Mutating a minibinder against a bacterial peroxiredoxin

The target was a bacterial thioredoxin-dependent peroxiredoxin.

Target sequence: MSLEGKKAPDFTLEGSDGKKHSLKDYAGKTVVIYFYPRDNTPGCTKEACGFRDLHQDLMARGVVLLGVSKDSLASHDKFIKAFGLPFTLLSDPDAAMMTAYGAFGEKVQYGKTTMGTIRSTVVVGPDGTVVKHWSKVAKAEAHPAQVAEFLAKQG

Starting binder sequence: DERKERQRRELIRILRLILKEARRKGSSREEVYDKFYDVAIDIAPDLDFEEQTRISESVLKEY

A model of the two together, with the target as the first chain:
């Protein structure tokens, strides 16, 4: 299900910077929010490092970057320190934000149906509207460049 | 407990299916290990990360 053209769902979560983060805190800014399954796993590390490498360019454009997973703040702290991540990771232990954004739900893998995090990304515009939604990211390593390309075309 | 034991058995079963697929495709050990992590959290959510890792590494030795 795509959120494009819709008002981004509200949220309030604890961040790795020791502060609470709500959607309203980012009014007037473009925000990239990416959802990933778990800290310190190979795919999630490749994705985070790709976003790390783009982070200065995003800041130069006035774009805020947030990562979201179910992991604890303690796990996020270790992940950030291990890979030098310069952006905030939010903790969604109940998957409430992820569910609202379509980033948590039913998955089928090798014939088994499970509930889990769906790797995905939204770009939220300054008025709180979702301007782009990758509802399922197949290739974590390639995805940050895909986001950068989208933002460059926005002009 | 019984739920965790079912999840352990199911995780091992699926990881071995991944190995069977990897042998047919000629996948690298790194590609297999990445796939193991992608599925373990979904298949065995009640097992902690350390236990999921031990199971994954044990099965990877078969490759």
């Amino acid at each position: 299900m795509s959120l494009e053209g819709k008002k981004a769902p509200d949220f309030t979560l604890e961040g790795s910077d020791g502060k609470k983060h709500s959607l309203k805190d980012y009014a007037g800014k473009t925000v990239v929010i990416y959802f990933y399954p778990r800290d310190n796993t190979p795919g999630c590390t490749k994705e985070a490092c790709g976003f790390r490498d783009l982070h200065q360019d995003l800041m130069a454009r006035g774009v805020v970057l947030l990562g979201v997973s179910k992991d604890s703040l303690a796990s996020h702290d270790k992940f950030i320190k291990a890979f030098g991540l310069p952006f905030t990771l939010l903790s969604d232990p109940d998957a409430a934000m992820m569910t609202a954004y379509g980033a948590f739900g039913e998955k089928v893998q090798y014939g088994k149906t499970t509930m889990g995090t769906i790797r995905s990304t939204v770009v939220v515009g300054p008025d709180g509207t979702v301007v782009k939604h990758w509802s399922k990211v197949a290739k974590a390593e390639a995805h940050p460049a895909q986001v950068a390309e989208f933002l460059a075309k926005q002009g | 407990d019984e739920r965790k034991e079912r999840q352990r058995r199911e995780l091992i079963r699926i990881l071995r299916l991944i190995l069977k697929e990897a042998r047919r495709k000629g996948s690298s050990r790194e590609e297999v290990y990445d796939k193991f992590y992608d599925v373990a959290i979904d298949i065995a959510p009640d097992l902690d990360f350390e236990e999921q890792t031990r199971i994954s590494e044990s099965v990877l030795k078969e490759y």

All structures and binding outcomes here were computed, and none was measured.

Round 1 introduced Val39Phe and Ile41Thr into the binder's second helix. Given these mutations, the model expected weaker binding than for the starting design. Val39 had rested against target Tyr110, and Ile41 against target Arg38. The variant could not be placed reliably, so neither added bulk at 39 nor added polarity at 41 could be singled out.

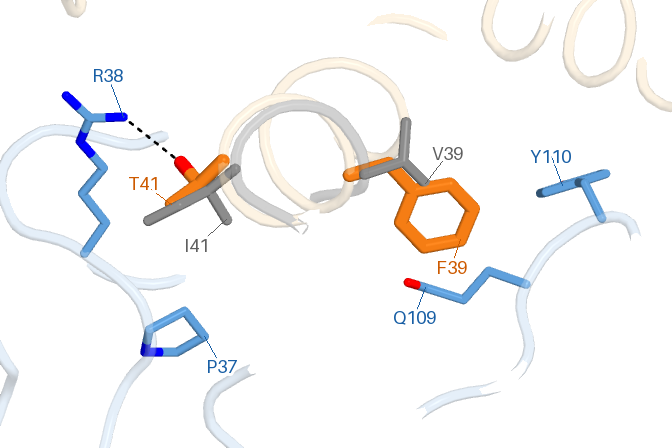
Val39Phe and Ile41Thr near target Arg38 and Tyr110, with old side chains gray, new ones orange and target residues blue. In every panel, a dashed line is a polar contact in that particular model; only those that persist from model to model count as bonds in the text.

Round 2 applied Gln7Asp, Ile41Val and Phe49Leu to the starting design, and predicted engagement intensified. Position 7 made no lasting contact, Val41 still met target Arg38, and Leu49 reached target Asn40 as well as Arg38. Elsewhere, binder Asp38 gained a salt bridge to target Arg119, while binder Tyr33 and Lys35 settled against target Pro42 and Tyr110, respectively. Binder Val39 lost its packing and Gln52 its hydrogen bond. The smaller side chains may have let the binder reseat, and all three mutations were kept.

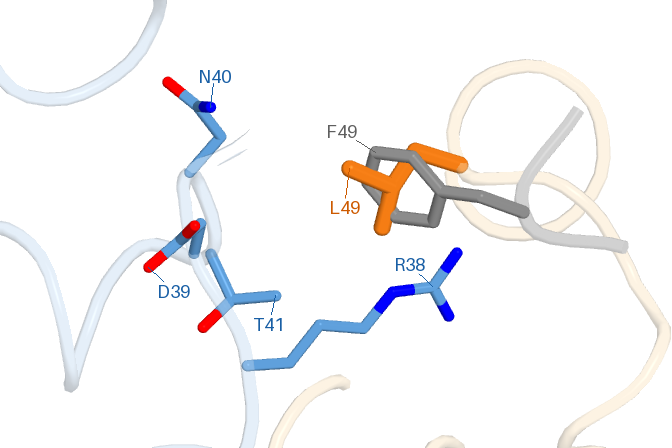
Phe49Leu beside target Arg38, Asp39, Asn40 and Thr41.

Round 3 tried Glu10Gln and Asp42Phe. The computed binding outlook was strongly negative relative to the best design so far. Glu10 had touched target Lys112, while Asp42 had formed a salt bridge to target Lys107 and a hydrogen bond to target Gln109. Phenylalanine can make neither, a plausible cause, although no dependable pose emerged to confirm it.

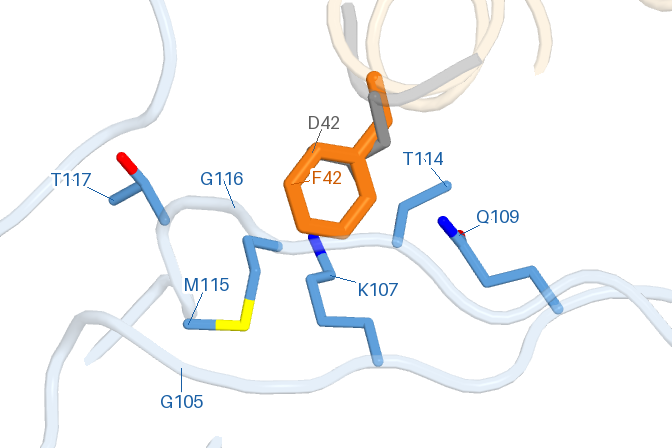
Asp42Phe, with the variant overlaid on the earlier pose, near target Lys107, Gln109 and Thr114.

Round 4 combined Val39Glu, Val41Ile and Pro45Leu, which in this model left the binder far worse at binding. Val39 had grazed target Gln109 and Tyr110. Val41 had leaned on target Arg38, which Pro45 only brushed. A new charge or an altered loop might have been responsible, but the variant's placement was too uncertain to tell.

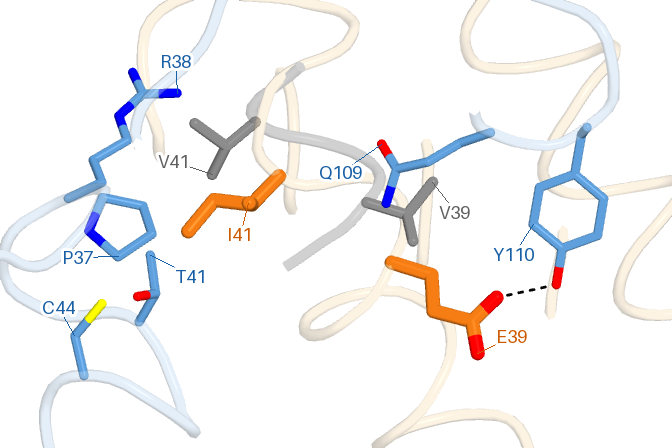
Val41Ile and Val39Glu with target Arg38, Gln109 and Tyr110.

Round 5 paired Glu31Leu with Asp42Glu, and on the prediction I called it a heavy loser for binding. No trustworthy complex was obtained. Glu31 had only skimmed target Lys139, so suspicion fell on position 42. Glutamate kept the charge, but its extra length may have fitted poorly among target Lys107, Gln109 and Thr114.

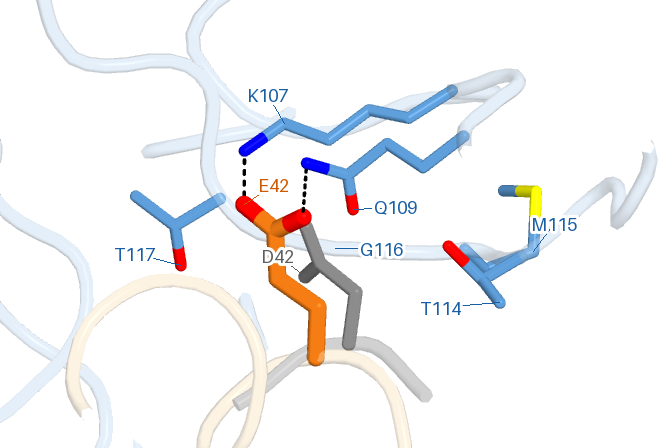
Asp42Glu among target Lys107, Gln109 and Thr114.

In round 6, predicted affinity after Ile18Ser and Leu47Tyr was reduced. Ser18 still touched target Tyr110, though binder Lys35 no longer did. In the binder's loop, Tyr47 turned a faint contact with target Arg38 into a backbone hydrogen bond. That gain perhaps could not offset having less hydrophobic surface against the Tyr110 ring.

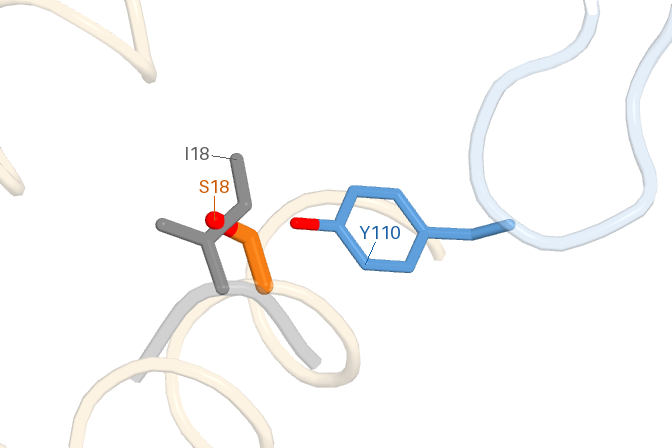
Ile18Ser next to target Tyr110.

Round 7 brought Val41Pro and Leu49Met, for which the model expected greatly diminished binding. Both new residues met target Arg38, but Met49 missed target Asn40. Binder Ile14 left target Lys112, and binder Asp42 lost its hydrogen bond to target Gln109. Proline, lacking a backbone amide hydrogen, may have disturbed the helix just before Asp42.

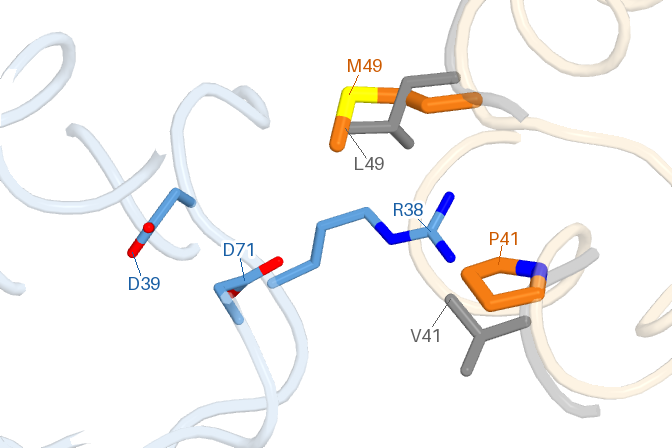
Leu49Met and Val41Pro, with the old binder overlaid on the new pose, near target Arg38, Asp39 and Asp71.

Round 8 tested Glu21Asn, Ile43Arg and Leu47Val, and modelled engagement faded sharply. Glu21 had hydrogen-bonded to target Tyr110, Ile43 had lain against target Lys112, and Leu47 had grazed target Arg38. Asparagine may have been too short, or arginine repelled by the lysine, but without a reliable pose these remained guesses.

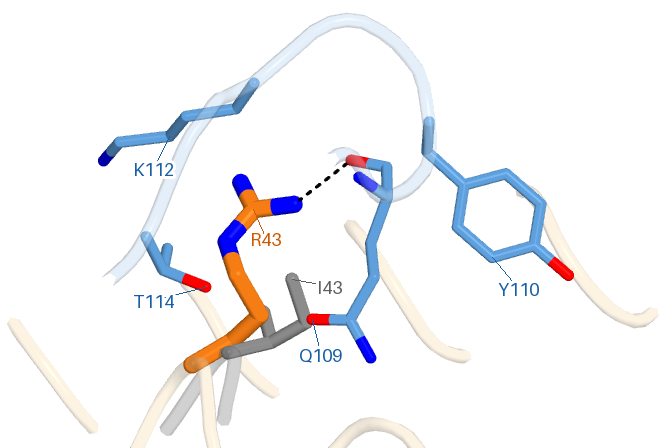
Ile43Arg near target Gln109, Tyr110, Lys112 and Thr114.

Round 9 shortened side chains in the first helix with Ile14Val and Leu17Val. The predicted binding outlook was negative. Both valines still reached target Tyr110, but position 14 lost target Lys112, and binder Glu21 and Leu49 stopped packing against target Tyr110 and Arg38, respectively. New hydrogen bonds from binder Arg13 and Gln52 apparently did not compensate for the thinner packing.

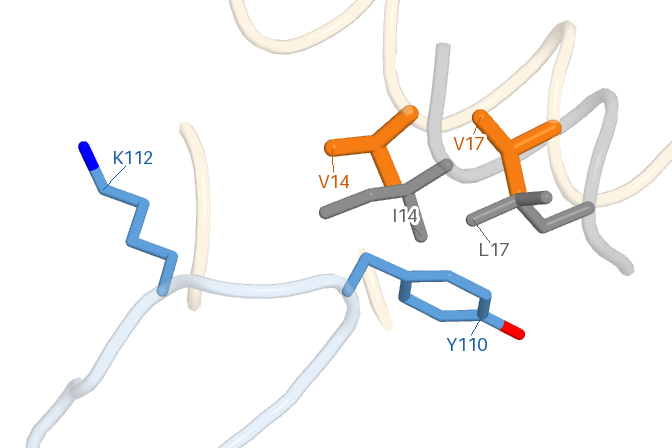
Ile14Val and Leu17Val with target Tyr110 and Lys112.

Round 10 made Tyr33Arg and Val41Pro, which appeared in the model to leave the binder worse at binding. Arg33 gave up the tyrosine's contact with target Pro42, while Pro41 stayed against target Arg38. As in round 7, binder Ile14 lost target Lys112 and binder Asp42 lost its bond to target Gln109, which pointed toward the shared proline.

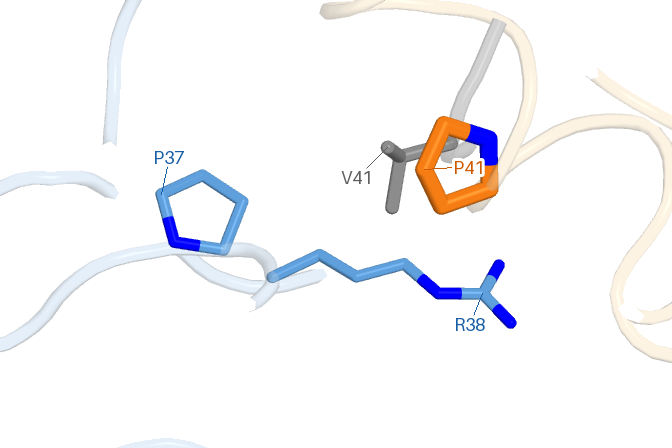
Val41Pro beside target Pro37 and Arg38.

Round 11 tried Val39Ala and Glu50Gly, a pair I rated a predicted loser for binding. Ala39 no longer brushed target Tyr110, and binder Lys35 and Ile14 came away from target Tyr110 and Lys112, respectively, although binder Val41 gained target Pro37. Position 50 had no persistent contact either way, but glycine could have loosened the third helix.

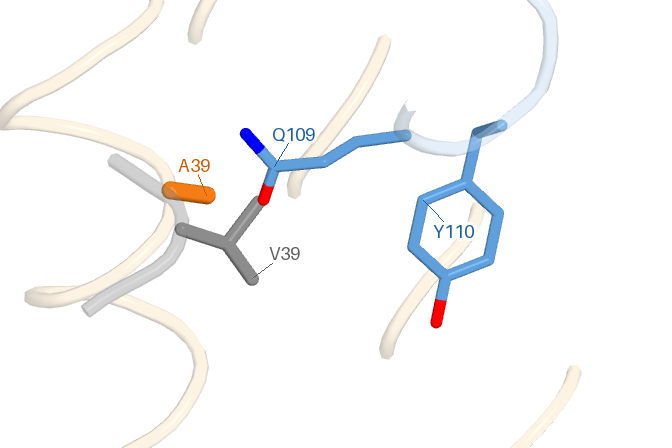
Val39Ala near target Gln109 and Tyr110.

In round 12, computed affinity after Ile43Leu and Leu49Pro was greatly reduced. Leu43 retained the contact with target Lys112, whereas Pro49 lost target Asn40 and only skimmed Arg38. Binder Glu21 also ceased packing against target Tyr110. Either altered branching at 43 or lost packing at 49 could have contributed.

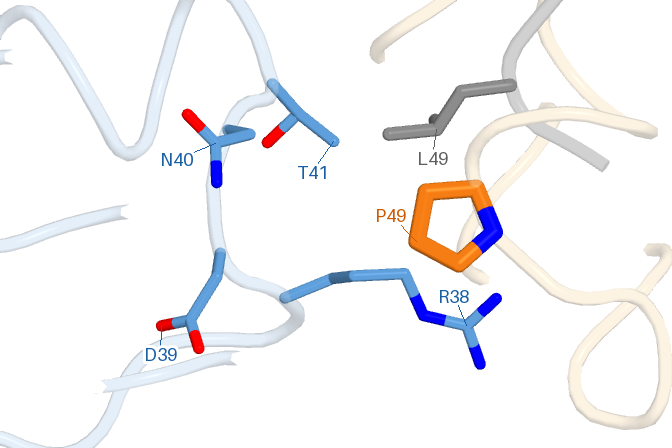
Leu49Pro with target Arg38, Asp39, Asn40 and Thr41.

Round 13 paired Ile43Leu with Leu49Phe, and the model expected much weaker binding. Leu43 still touched target Lys112, Phe49 met target Arg38 without Asn40, and binder Gln52 regained its hydrogen bond to Arg38. Binder Glu21 again lost its packing against target Tyr110. The repetition suggested that even a conservative change at 43 mattered, though it was never tested alone.

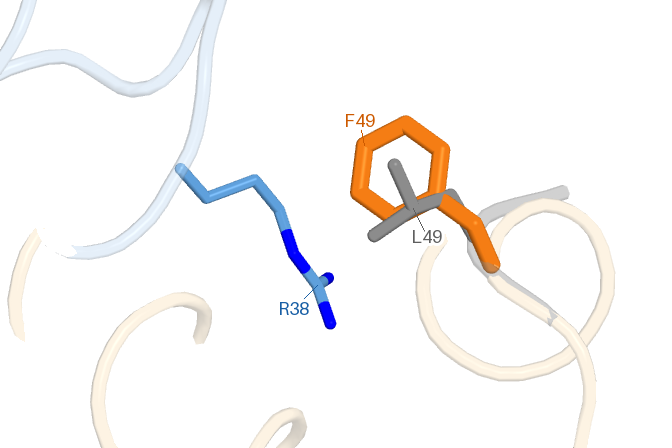
Leu49Phe by target Arg38, with the old binder overlaid on the new pose.

Round 14 introduced Glu30Asp and Leu49Asp, and predicted engagement fell steeply. The shorter Asp30 lost the salt bridge to target Lys46. Asp49 made only glancing contact along the target loop from Arg38 to Thr41, where Asp39 may have repelled it. Binder Glu21 lost packing against target Tyr110, and binder Asp42 its hydrogen bond to target Gln109.

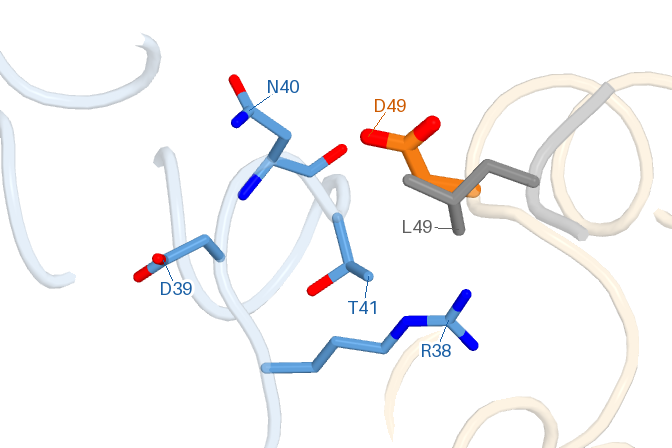
Leu49Asp alongside target Arg38, Asp39, Asn40 and Thr41.

Round 15 tested Leu17Trp and Tyr37Trp. The modelled binding outlook was roughly neutral, and neither was kept. Trp17 still lay against target Tyr110, and Trp37 against target Thr41 and Pro42, so both sites seemed to have room for larger rings. However, binder Ile14 lost target Lys112, and binder Asp38 its salt bridge to target Arg119.

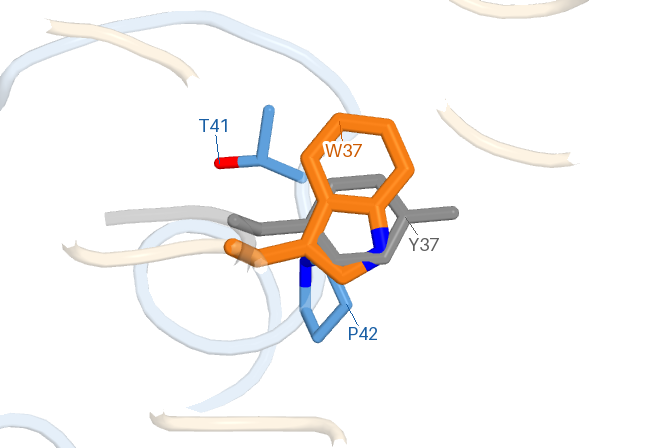
Tyr37Trp beside target Thr41 and Pro42.

Round 16 made Glu2Met and Asp34Ile, which in this model appeared to leave the binder better at binding. Position 2 had no stable target contact before or after. Ile34 traded a salt bridge with target Lys46 for packing against the same residue. Exposed salt bridges are often worth little, and lysine's long hydrocarbon stem may have suited a hydrophobic partner. Both mutations were carried forward.

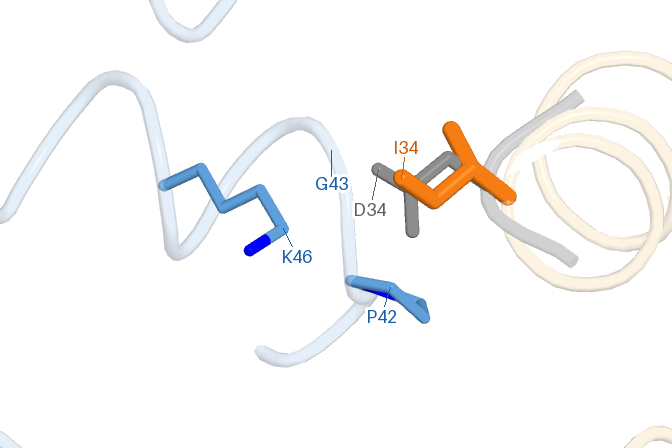
Asp34Ile with target Pro42, Gly43 and Lys46.

Round 17 added Glu5Arg and Tyr33Arg, and I called the pair a predicted winner for binding. Position 5 stayed off the interface. Unlike in round 10, Arg33 preserved the contact with target Pro42. Binder Ile34 spread onto target Pro42 and Gly43, and binder Glu30 gained packing against target Lys46. Arginine's value may thus have depended on having Ile34 beside it, or no proline at 41. This became the best design so far.

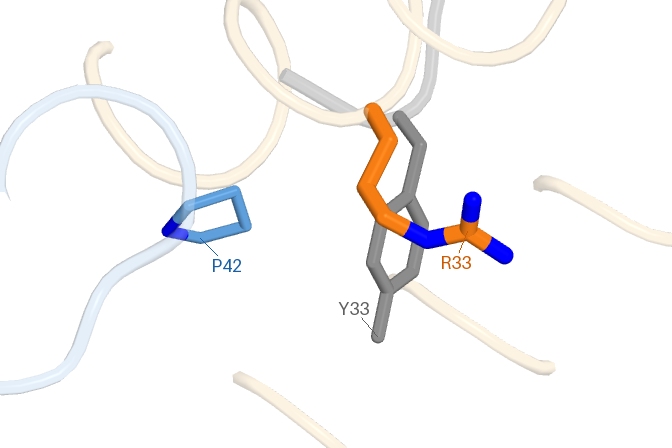
Tyr33Arg next to target Pro42.

In round 18, expected affinity after Leu17Lys, Leu49Pro and Gln52Leu was about unchanged, and the mutations were dropped. Lys17 still lay against target Tyr110, presumably through its aliphatic stem. Positions 49 and 52 released target Arg38, and binder Glu10 lost its salt bridge to target Lys112. A new backbone hydrogen bond from binder Pro45 to Arg38, with packing of binder Val39 against target Gln109, may have compensated.

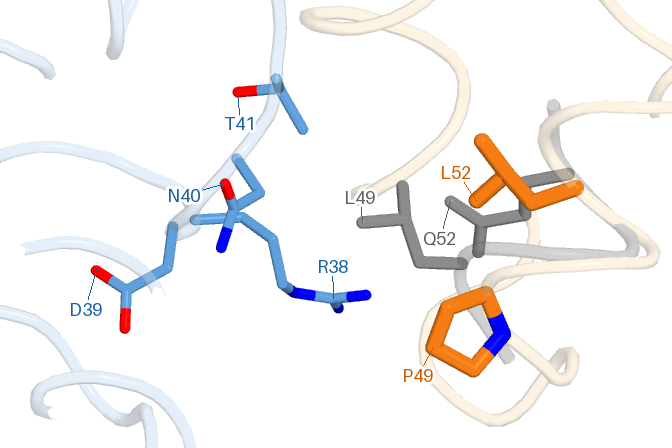
Leu49Pro and Gln52Leu near target Arg38, Asp39, Asn40 and Thr41.

Round 19 tried Ile43Lys and Leu47Val, for which the model expected severely diminished binding. Val47 grazed target Arg38 much as leucine had. Lys43 left target Lys112 for Gln109 and Thr114, possibly through charge repulsion, while binder Glu10 and Asp42 lost packing against target Lys112 and Thr114, respectively.

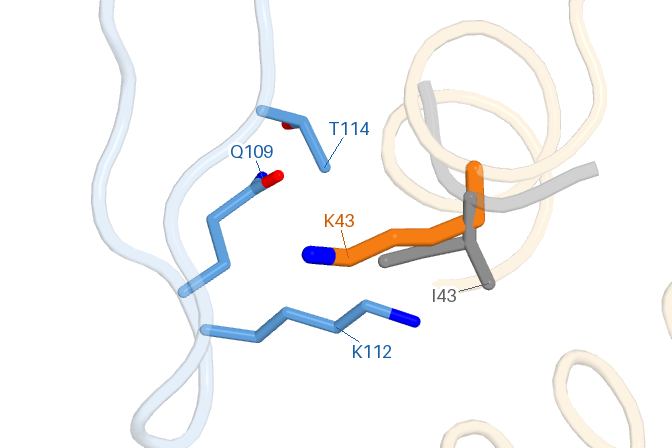
Ile43Lys among target Gln109, Lys112 and Thr114.

The best design overall came from round 17 and carried Glu2Met, Glu5Arg, Gln7Asp, Tyr33Arg, Asp34Ile, Ile41Val and Phe49Leu. It was predicted to bind far better than the start, with a confidently modelled interface.

Final binder sequence: DMRKRRDRRELIRILRLILKEARRKGSSREEVRIKFYDVAVDIAPDLDLEEQTRISESVLKEY

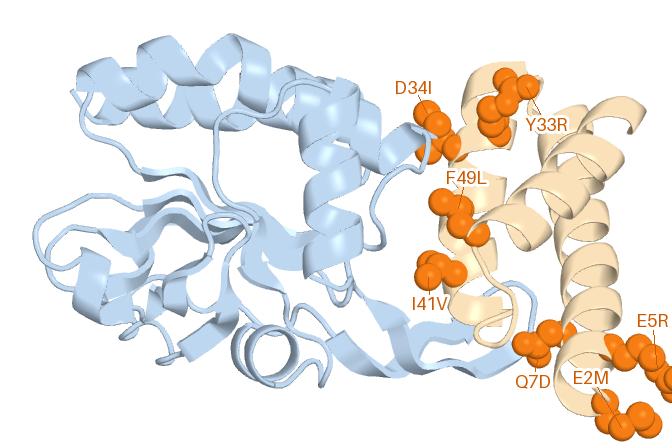
The final complex, with the target pale blue, the binder pale orange and side chains that differ from the start as orange spheres.

The predictions favored a first helix that surrounded target Tyr110 with substantial nonpolar surface at binder positions 14, 17 and 18, plus a hydrogen bond from Glu21. On the second helix, they favored the short acid Asp42 facing target Lys107 and Gln109, and the branched Ile43 against target Lys112. Every variant altering 42 or 43 fared far worse, although always alongside other mutations.

Around target Pro42 and Lys46, the preferred binder combined the long acid Glu30 with Arg33, hydrophobic Ile34 and an aromatic residue at 37. Binder Asp38 paired with target Arg119, and the modest hydrophobes Val41 and Leu49 covered target Arg38, though Leu49 appeared dispensable in one combination. The predictions argued against proline at 41, positive charge at 43, shortening the side chains around target Tyr110, and placing aspartates at 30 and 49 together.